Designing a minibinder against a putative integrase-resolvase

The target is a putative site-specific integrase-resolvase from Haloechinothrix halophila, possibly just one domain of it. Its site combines nonpolar helical surface with loops and a scattering of charges. All structures and binding effects here come from calculation, not experiment.

Target sequence: MSALLDDHGRLTKDEIESLPRVLTPSEFARLFGVGKSTVYDAIGTGRLPIEPIRIGNRWMFPTLPVIRLLGYEADRAAAEEGR

Starting binder, 94 residues: SSEADELERLLREAIAEIRREAEAVGDEHFTRYIEVSLKFVRLDIEKKIDKLRSGGGDPKRREEAAAKIRRLIRDRAARYRRRIARLREERRRQ

Predicted starting complex, target first:
Amino acid sequence: MSALLDDHGRLTKDEIESLPRVLTPSEFARLFGVGKSTVYDAIGTGRLPIEPIRIGNRWMFPTLPVIRLLGYEADRAAAEEGR
Amino acid sequence: SSEADELERLLREAIAEIRREAEAVGDEHFTRYIEVSLKFVRLDIEKKIDKLRSGGGDPKRREEAAAKIRRLIRDRAARYRRRIARLREERRRQ
């Protein structure tokens, strides 16, 4: 997971399919090449392009909105139809 | 302060340049990625500049803090430019 999320500007079909259904703040930060503390600060101020969800006492980012934001929604839908 | 104002201008100019270079590659996925990534970088560095505005008056400490922020802006811009250059080369071979 960590190597897959490092230094990303492009994701392959296999990478899109292998993403977990939710991302931790650390995973989200790696995907966009920024520090984890920057993501946590953004949660606190509400300056996020994607609304996080609370699972227990932890913040998580739903993966589908992230995929949609990056323009891969059609790729994910096609992969699901092939099953 | 005039130091913070100059750093904000430097940051805005660097972000605008990187955005233009990234868009010129013509890769929609990368363009979407870079917009999000640049937004986070801007927020992080603007926070550091704001701390410089509210910091103490010791000229030497302020100069050192400003130099660190300037270097951070340049380092992040260089990282994006290396990534842009790699993507641009890959697309030329296709």
């Amino acid at each position: 997971m960590s190597a897959l999320l490092d230094d990303h500007g492009r994701l392959t079909k296999d990478e899109i399919e292998s993403l977990p259904r939710v991302l931790t703040p650390s995973e989200f930060a790696r995907l966009f090449g920024v520090g984890k503390s920057t993501v946590y600060d953004a949660i606190g101020t509400g300056r996020l392009p994607i609304e996080p969800i609370r699972i227990g006492n932890r913040w998580m980012f739903p993966t589908l909105p992230v995929i949609r934001l990056l323009g891969y929604e059609a790729d994910r839908a096609a992969a699901e139809e092939g099953r | 302060s005039s130091e913070a104002d100059e750093l904000e201008r430097l940051l805005r100019e660097a972000i605008a340049e990187i955005r233009r270079e990234a868009e010129a590659v013509g890769d929609e996925h990368f363009t979407r990625y870079i917009e999000v990534s640049l937004k986070f970088v801007r927020l992080d560095i603007e926070k550091k500049i704001d701390k410089l505005r509210s910091g103490g008056g010791d000229p030497k400490r302020r100069e050192e803090a400003a130099a660190k922020i300037r270097r951070l802006i340049r380092d992040r811009a260089a990282r994006y430019r290396r990534r842009i250059a790699r993507l641009r080369e890959e697309r030329r071979r296709q």

The binder lays its second helix across target Phe28, Phe32, Leu69 and Leu70, with target Arg10, Asp41 and Arg47 nearby. Every edit is to the binder, and each candidate is built on the running best, initially the starting design.

1. Arg32Ile/Lys47Tyr replaces an arginine hydrogen-bonded to the backbone of target Leu69 and a lysine paired with target Asp41. Carrying these edits, the binder is predicted to attach far less firmly. No reliable pose emerges; giving up these polar interactions is a plausible cause.

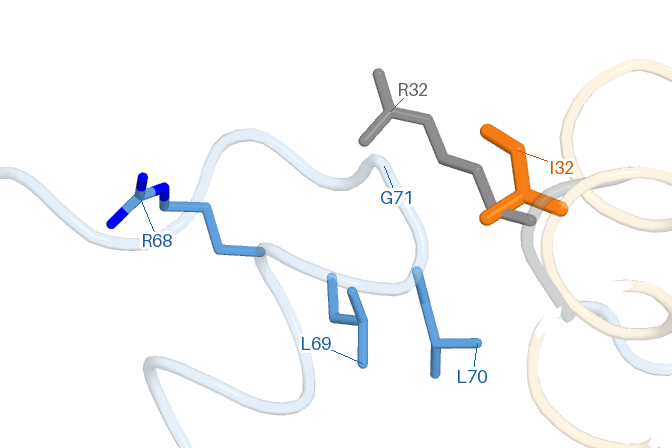
Arg32Ile beside target Leu69, Leu70 and Gly71, with the old side chain gray, the new one orange and target residues blue. Only one of the repeated predictions is pictured each time, with dashes for its possible hydrogen bonds; some don't hold up in repeat predictions, and the text doesn't count them.

2. In Val36Tyr/Ser37Asp/Asp44Asn, the valine touches target Phe32 and Leu69, the serine bonds to the target Phe32 backbone, and the aspartate grazes target Thr38. The result is a much looser predicted binder than the running best. Its placement is uncertain, but a bulky ring and a new charge may both suit this nonpolar patch poorly.

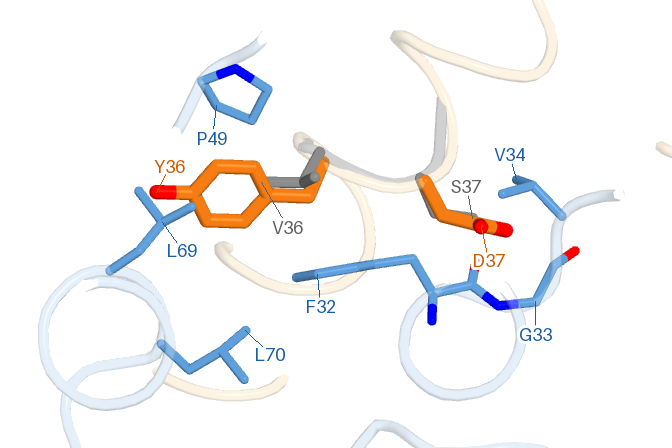
Val36Tyr/Ser37Asp laid onto the earlier pose, near target Phe32, Leu69 and Leu70.

3. Lys39Ile/Arg42Lys changes residues with no lasting target contact. After these edits, the binder shows a predicted gain in affinity and becomes the running best. Ile39 rests against target Pro49, while Lys42 sits near the like-charged target Arg47. The added nonpolar contact is the likelier benefit.

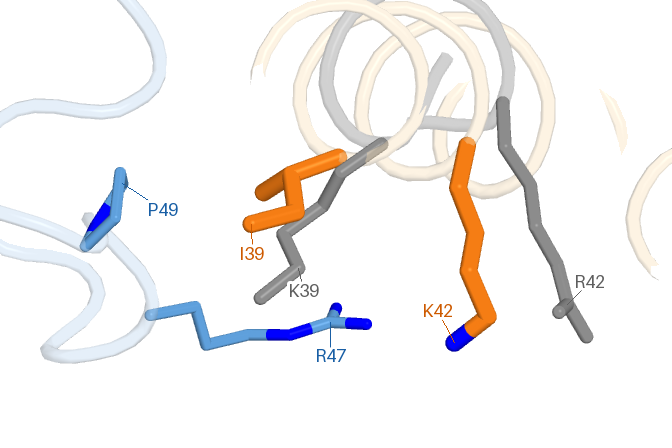
Lys39Ile/Arg42Lys with target Arg47 and Pro49.

4. Tyr33Arg/Lys42Glu/Leu43Ser alters a tyrosine against target Gly9 and Phe32, that lysine, and a leucine against target Arg47. This candidate is expected to hold far less firmly. Arg33 finds backbone hydrogen bonds, but Ser43 scarcely reaches the target and Ile39 leaves target Pro49. Lost nonpolar packing probably outweighs the new bonds.

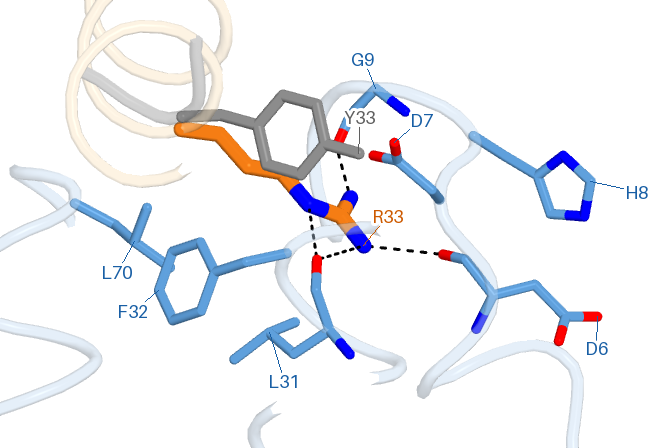
Tyr33Arg among target Asp6, Gly9, Leu31 and Phe32.

5. Val36Ile/Phe40Ile edits the center, where the valine meets target Phe32 and Leu69 and the phenylalanine spans target Phe28, Val39, Ala42 and Leu48. The modelled binder is tighter, and becomes the running best. Ile36 additionally reaches target Leu70, Ile40 picks up target Phe32, and binder Leu43 takes over target Ala42 and Leu48. Redistributing bulk seems to seat the helix better.

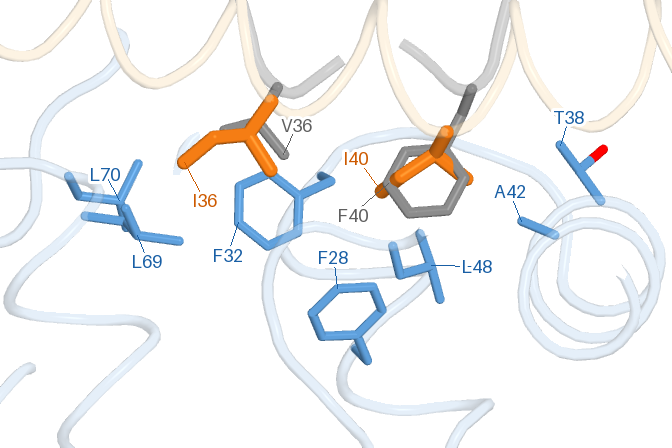
Val36Ile/Phe40Ile against target Phe28, Phe32, Leu69 and Leu70.

6. Leu11His/Tyr33His changes a leucine away from the interface and the tyrosine, now touching target Leu5 and Phe32. Predicted affinity is about level, so the running best stays. His33 contacts target Phe32 and Leu70 and bonds to the target Leu31 backbone, suggesting that another polar ring can do this job.

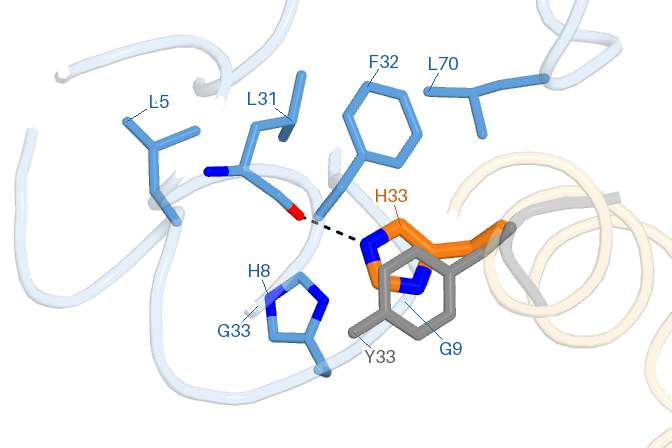
Tyr33His near target Leu31, Phe32 and Leu70.

7. Ser37Arg/Asp44Gly/Arg93Ala replaces the serine at target Phe32, an aspartate against target Thr38 and Asp41, and a noncontacting arginine. So edited, the binder is predicted to attach less firmly. Arg37 adds a backbone bond to target Gly33, but Gly44 makes no contact and binder Lys48 loses its salt bridge to target Asp41, which may be the cost.

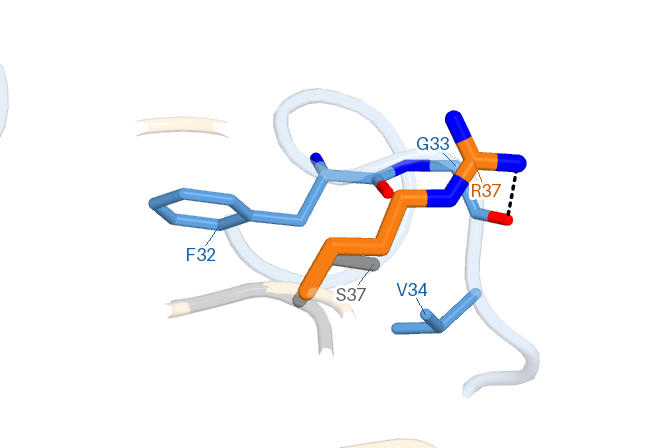
Ser37Arg beside target Phe32 and Gly33.

8. Asp44Glu/Arg83Gln lengthens that aspartate and replaces a third-helix arginine bonded to the target Leu5 backbone. This makes a looser predicted binder. Glu44 bonds to target Thr38 but still faces the negative target Asp41, and Gln83 only skims target Asp6 and Asp7. A neutral side chain may serve that acidic loop less well.

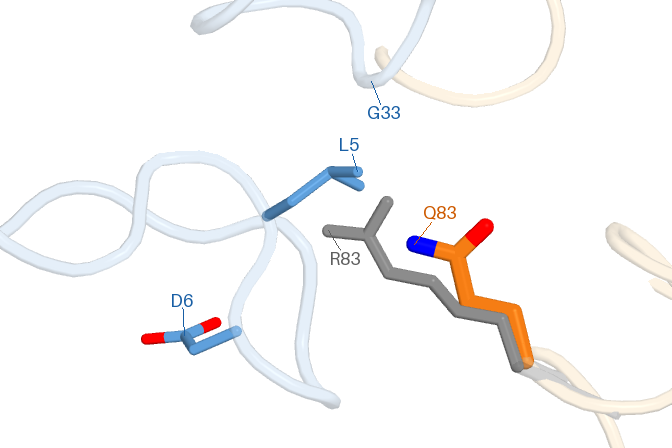
Arg83Gln near target Leu5 and Asp6.

9. In His29Arg/Phe30Asp/Lys48Arg, the histidine bonds to the target Leu70 backbone and touches target Arg10, Gly71 and Tyr72; the phenylalanine meets target Gly9; and the lysine pairs with target Asp41. A large loss in affinity is predicted. The pose shifts, and although Asp30 pairs with target Arg10, neither new arginine holds the target. Perhaps the histidine was keeping the helix in register.

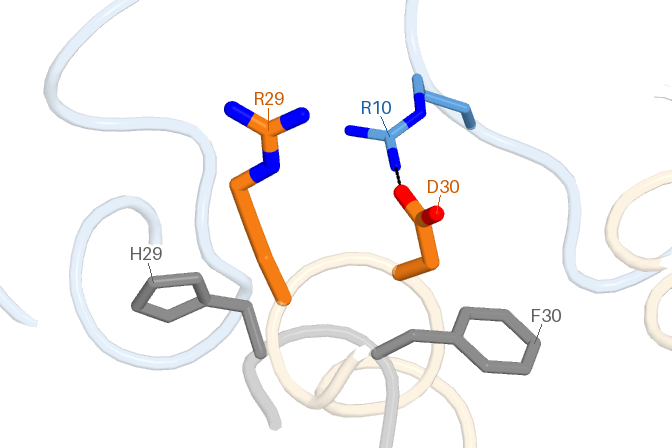
His29Arg/Phe30Asp near target Arg10, with the old binder laid onto the new pose.

10. Glu46Gln/Arg83Asn neutralizes a glutamate grazing target Arg47 and the arginine at target Leu5 and Asp6. The binder is expected to attach less firmly. Gln46 makes no contact, Asn83 merely brushes target Asp7, and binder Ile40 loses some packing. Weaker charge complementarity could contribute.

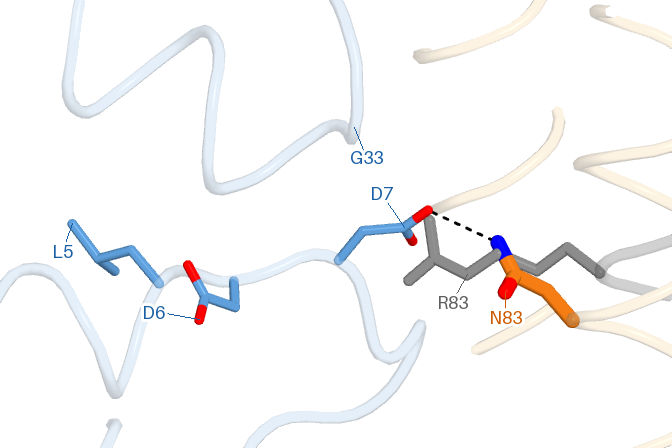
Arg83Asn beside target Leu5, Asp6 and Asp7.

11. Arg32Leu/Ile36Lys/Lys47Val changes the arginine bonded to target Leu69, the isoleucine on target Phe32, Leu69 and Leu70, and a lysine now against target Thr45. The computed result is a far looser binder. Leu32 loses the backbone bond, as does neighboring His29, while Lys36 brings charge into the nonpolar patch. Either could be costly.

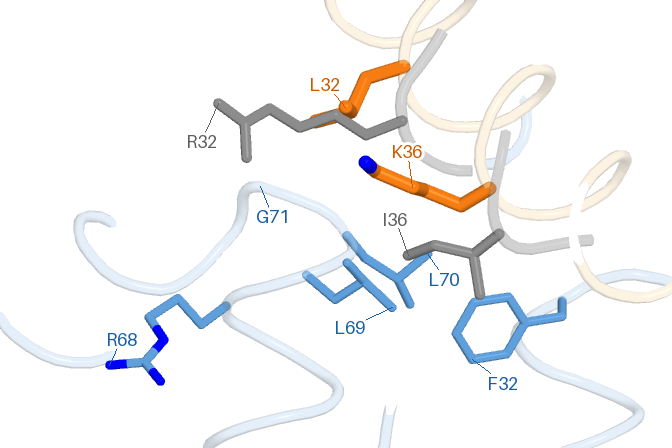
Arg32Leu/Ile36Lys against target Phe32, Leu69 and Leu70.

12. Asp44Leu/Glu46Met replaces the acidic residues near target Asp41 and Arg47, respectively. After these edits, predicted affinity falls. Leu44 still touches target Thr38 and Asp41, Met46 touches nothing, and binder Lys48 loses its salt bridge. Greasy side chains seem a poor match for this polar rim.

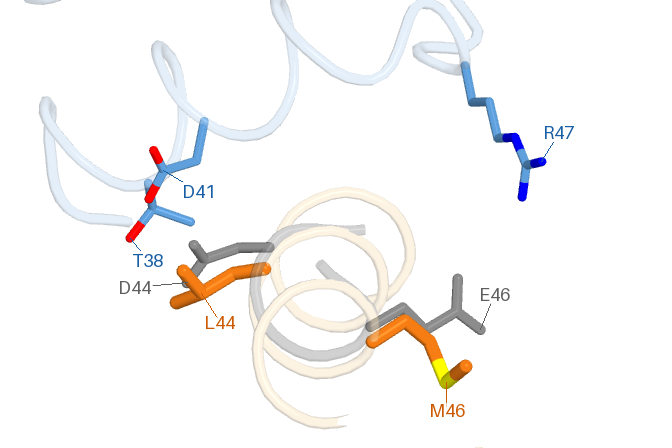
Asp44Leu/Glu46Met with target Thr38, Asp41 and Arg47.

13. Glu63Arg/Arg83His changes a noncontacting glutamate and the arginine at target Leu5 and Asp6. The binder should attach about as firmly in the model, and the running best stays. His83 only grazes target Asp7 and Gly9, so the arginine's backbone bond appears dispensable, as perhaps does a full positive charge.

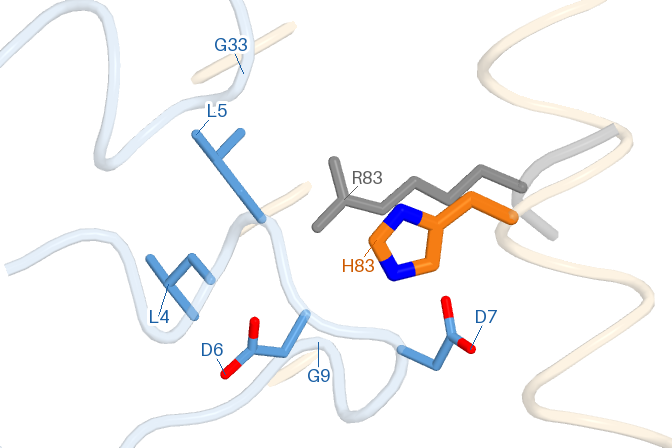
Arg83His near target Leu5, Asp7 and Gly9.

14. Lys47His/Arg79Lys/Arg83Lys edits residues contacting target Thr45, the target Gly33 backbone and target Leu5, respectively. This candidate is predicted to be about as tight, leaving the running best unchanged. His47 meets target Asp41, Lys79 preserves the backbone bond, and Lys83 brushes target Asp7. These peripheral positions seem to tolerate conservative swaps.

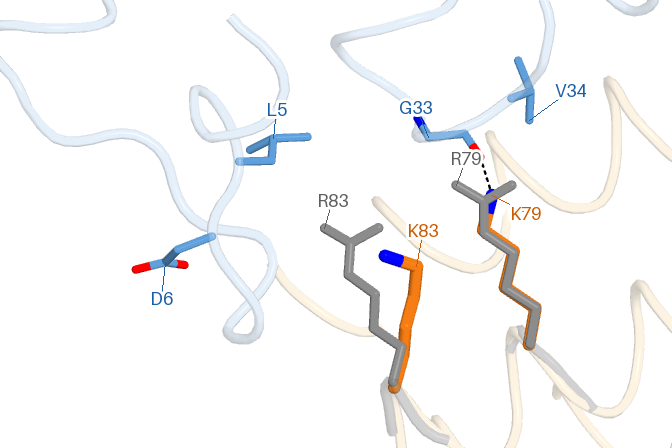
Arg79Lys/Arg83Lys near target Leu5, Asp6 and Gly33.

15. Arg32Met/Lys48Ile replaces the arginine bonded to target Leu69 and the lysine paired with target Asp41. A large drop in affinity is computed. Met32 keeps only its contact with target Leu70, and Ile48 has none. Losing both polar anchors probably explains it.

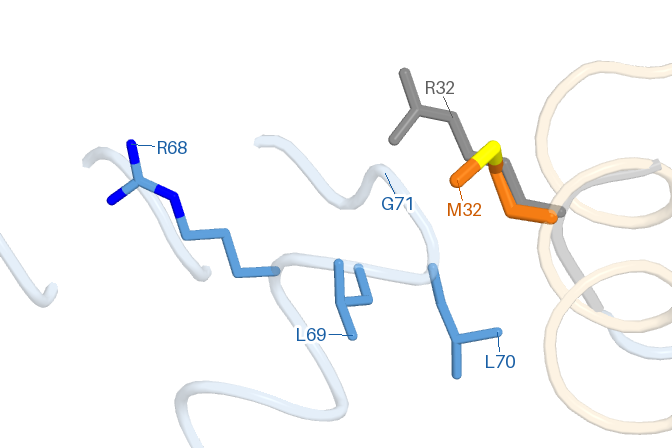
Arg32Met beside target Leu69, Leu70 and Gly71.

16. Phe30Asp/Asp44Gly/Lys48Arg changes the phenylalanine at target Gly9 and the aspartate and lysine facing target Asp41. The binder is predicted to attach more firmly and becomes the running best. Asp30 pairs with target Arg10, Gly44 removes a like charge beside target Asp41, and Arg48 keeps the salt bridge there. Since glycine also appears in candidate 7, and the other edits in candidate 9, the benefit seems to depend on context, including keeping His29.

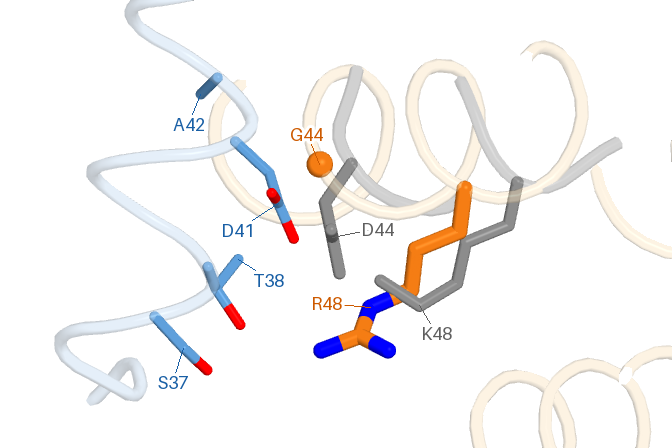
Asp44Gly/Lys48Arg near target Thr38, Asp41 and Ala42.

17. Arg32Leu/Ser37Gly/Ile40Val shortens the residues bonded to the target Leu69 and Phe32 backbones, and the isoleucine on target Phe28, Phe32 and Val39. The result is a much looser predicted binder. Both hydrogen bonds disappear and Val40 no longer reaches target Phe32, so the center probably loses both anchoring and packing.

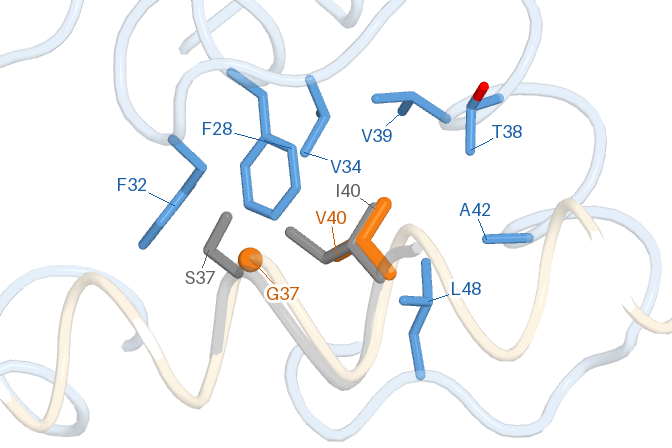
Ser37Gly/Ile40Val among target Phe28, Phe32 and Val39.

The best design overall is candidate 16, carrying Phe30Asp/Val36Ile/Lys39Ile/Phe40Ile/Arg42Lys/Asp44Gly/Lys48Arg. It is predicted to bind far better than the start, with a confidently modelled interface.

Final sequence: SSEADELERLLREAIAEIRREAEAVGDEHDTRYIEISLIIVKLGIEKRIDKLRSGGGDPKRREEAAAKIRRLIRDRAARYRRRIARLREERRRQ

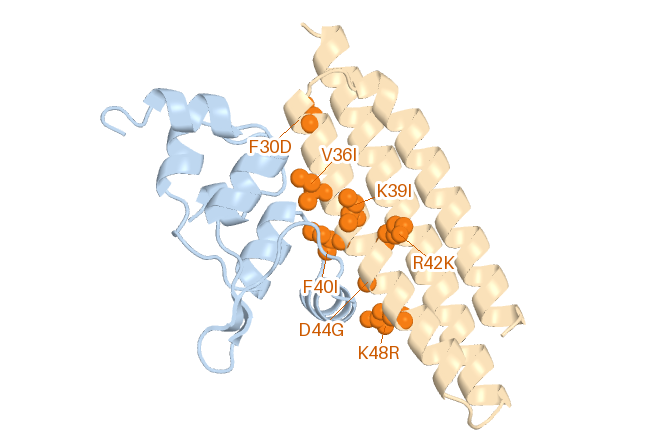
The final complex, target pale blue and binder pale orange, with side chains that differ from the start as orange spheres.

The predictions favor a helix with a branched aliphatic center: binder Ile36 and Ile40 over target Phe28, Phe32, Leu69 and Leu70, flanked by Ile39 on target Pro49 and Leu43 on target Ala42 and Leu48. Around it they favor side chains that bond to the target backbone: His29, Arg32, Ser37, and tyrosine or histidine at 33. At the rim they favor complementary charges, with binder Asp30 facing target Arg10, Glu46 facing target Arg47, and Arg48 facing target Asp41, alongside glycine at 44. Binder position 83 tolerates arginine, lysine or histidine.

They disfavor nonpolar replacements for binder Arg32, charge or a bulky ring at 36, arginine at 29, and small residues at 40 or 43. Because the edits came in groups, these preferences are inferences from combinations, not isolated effects.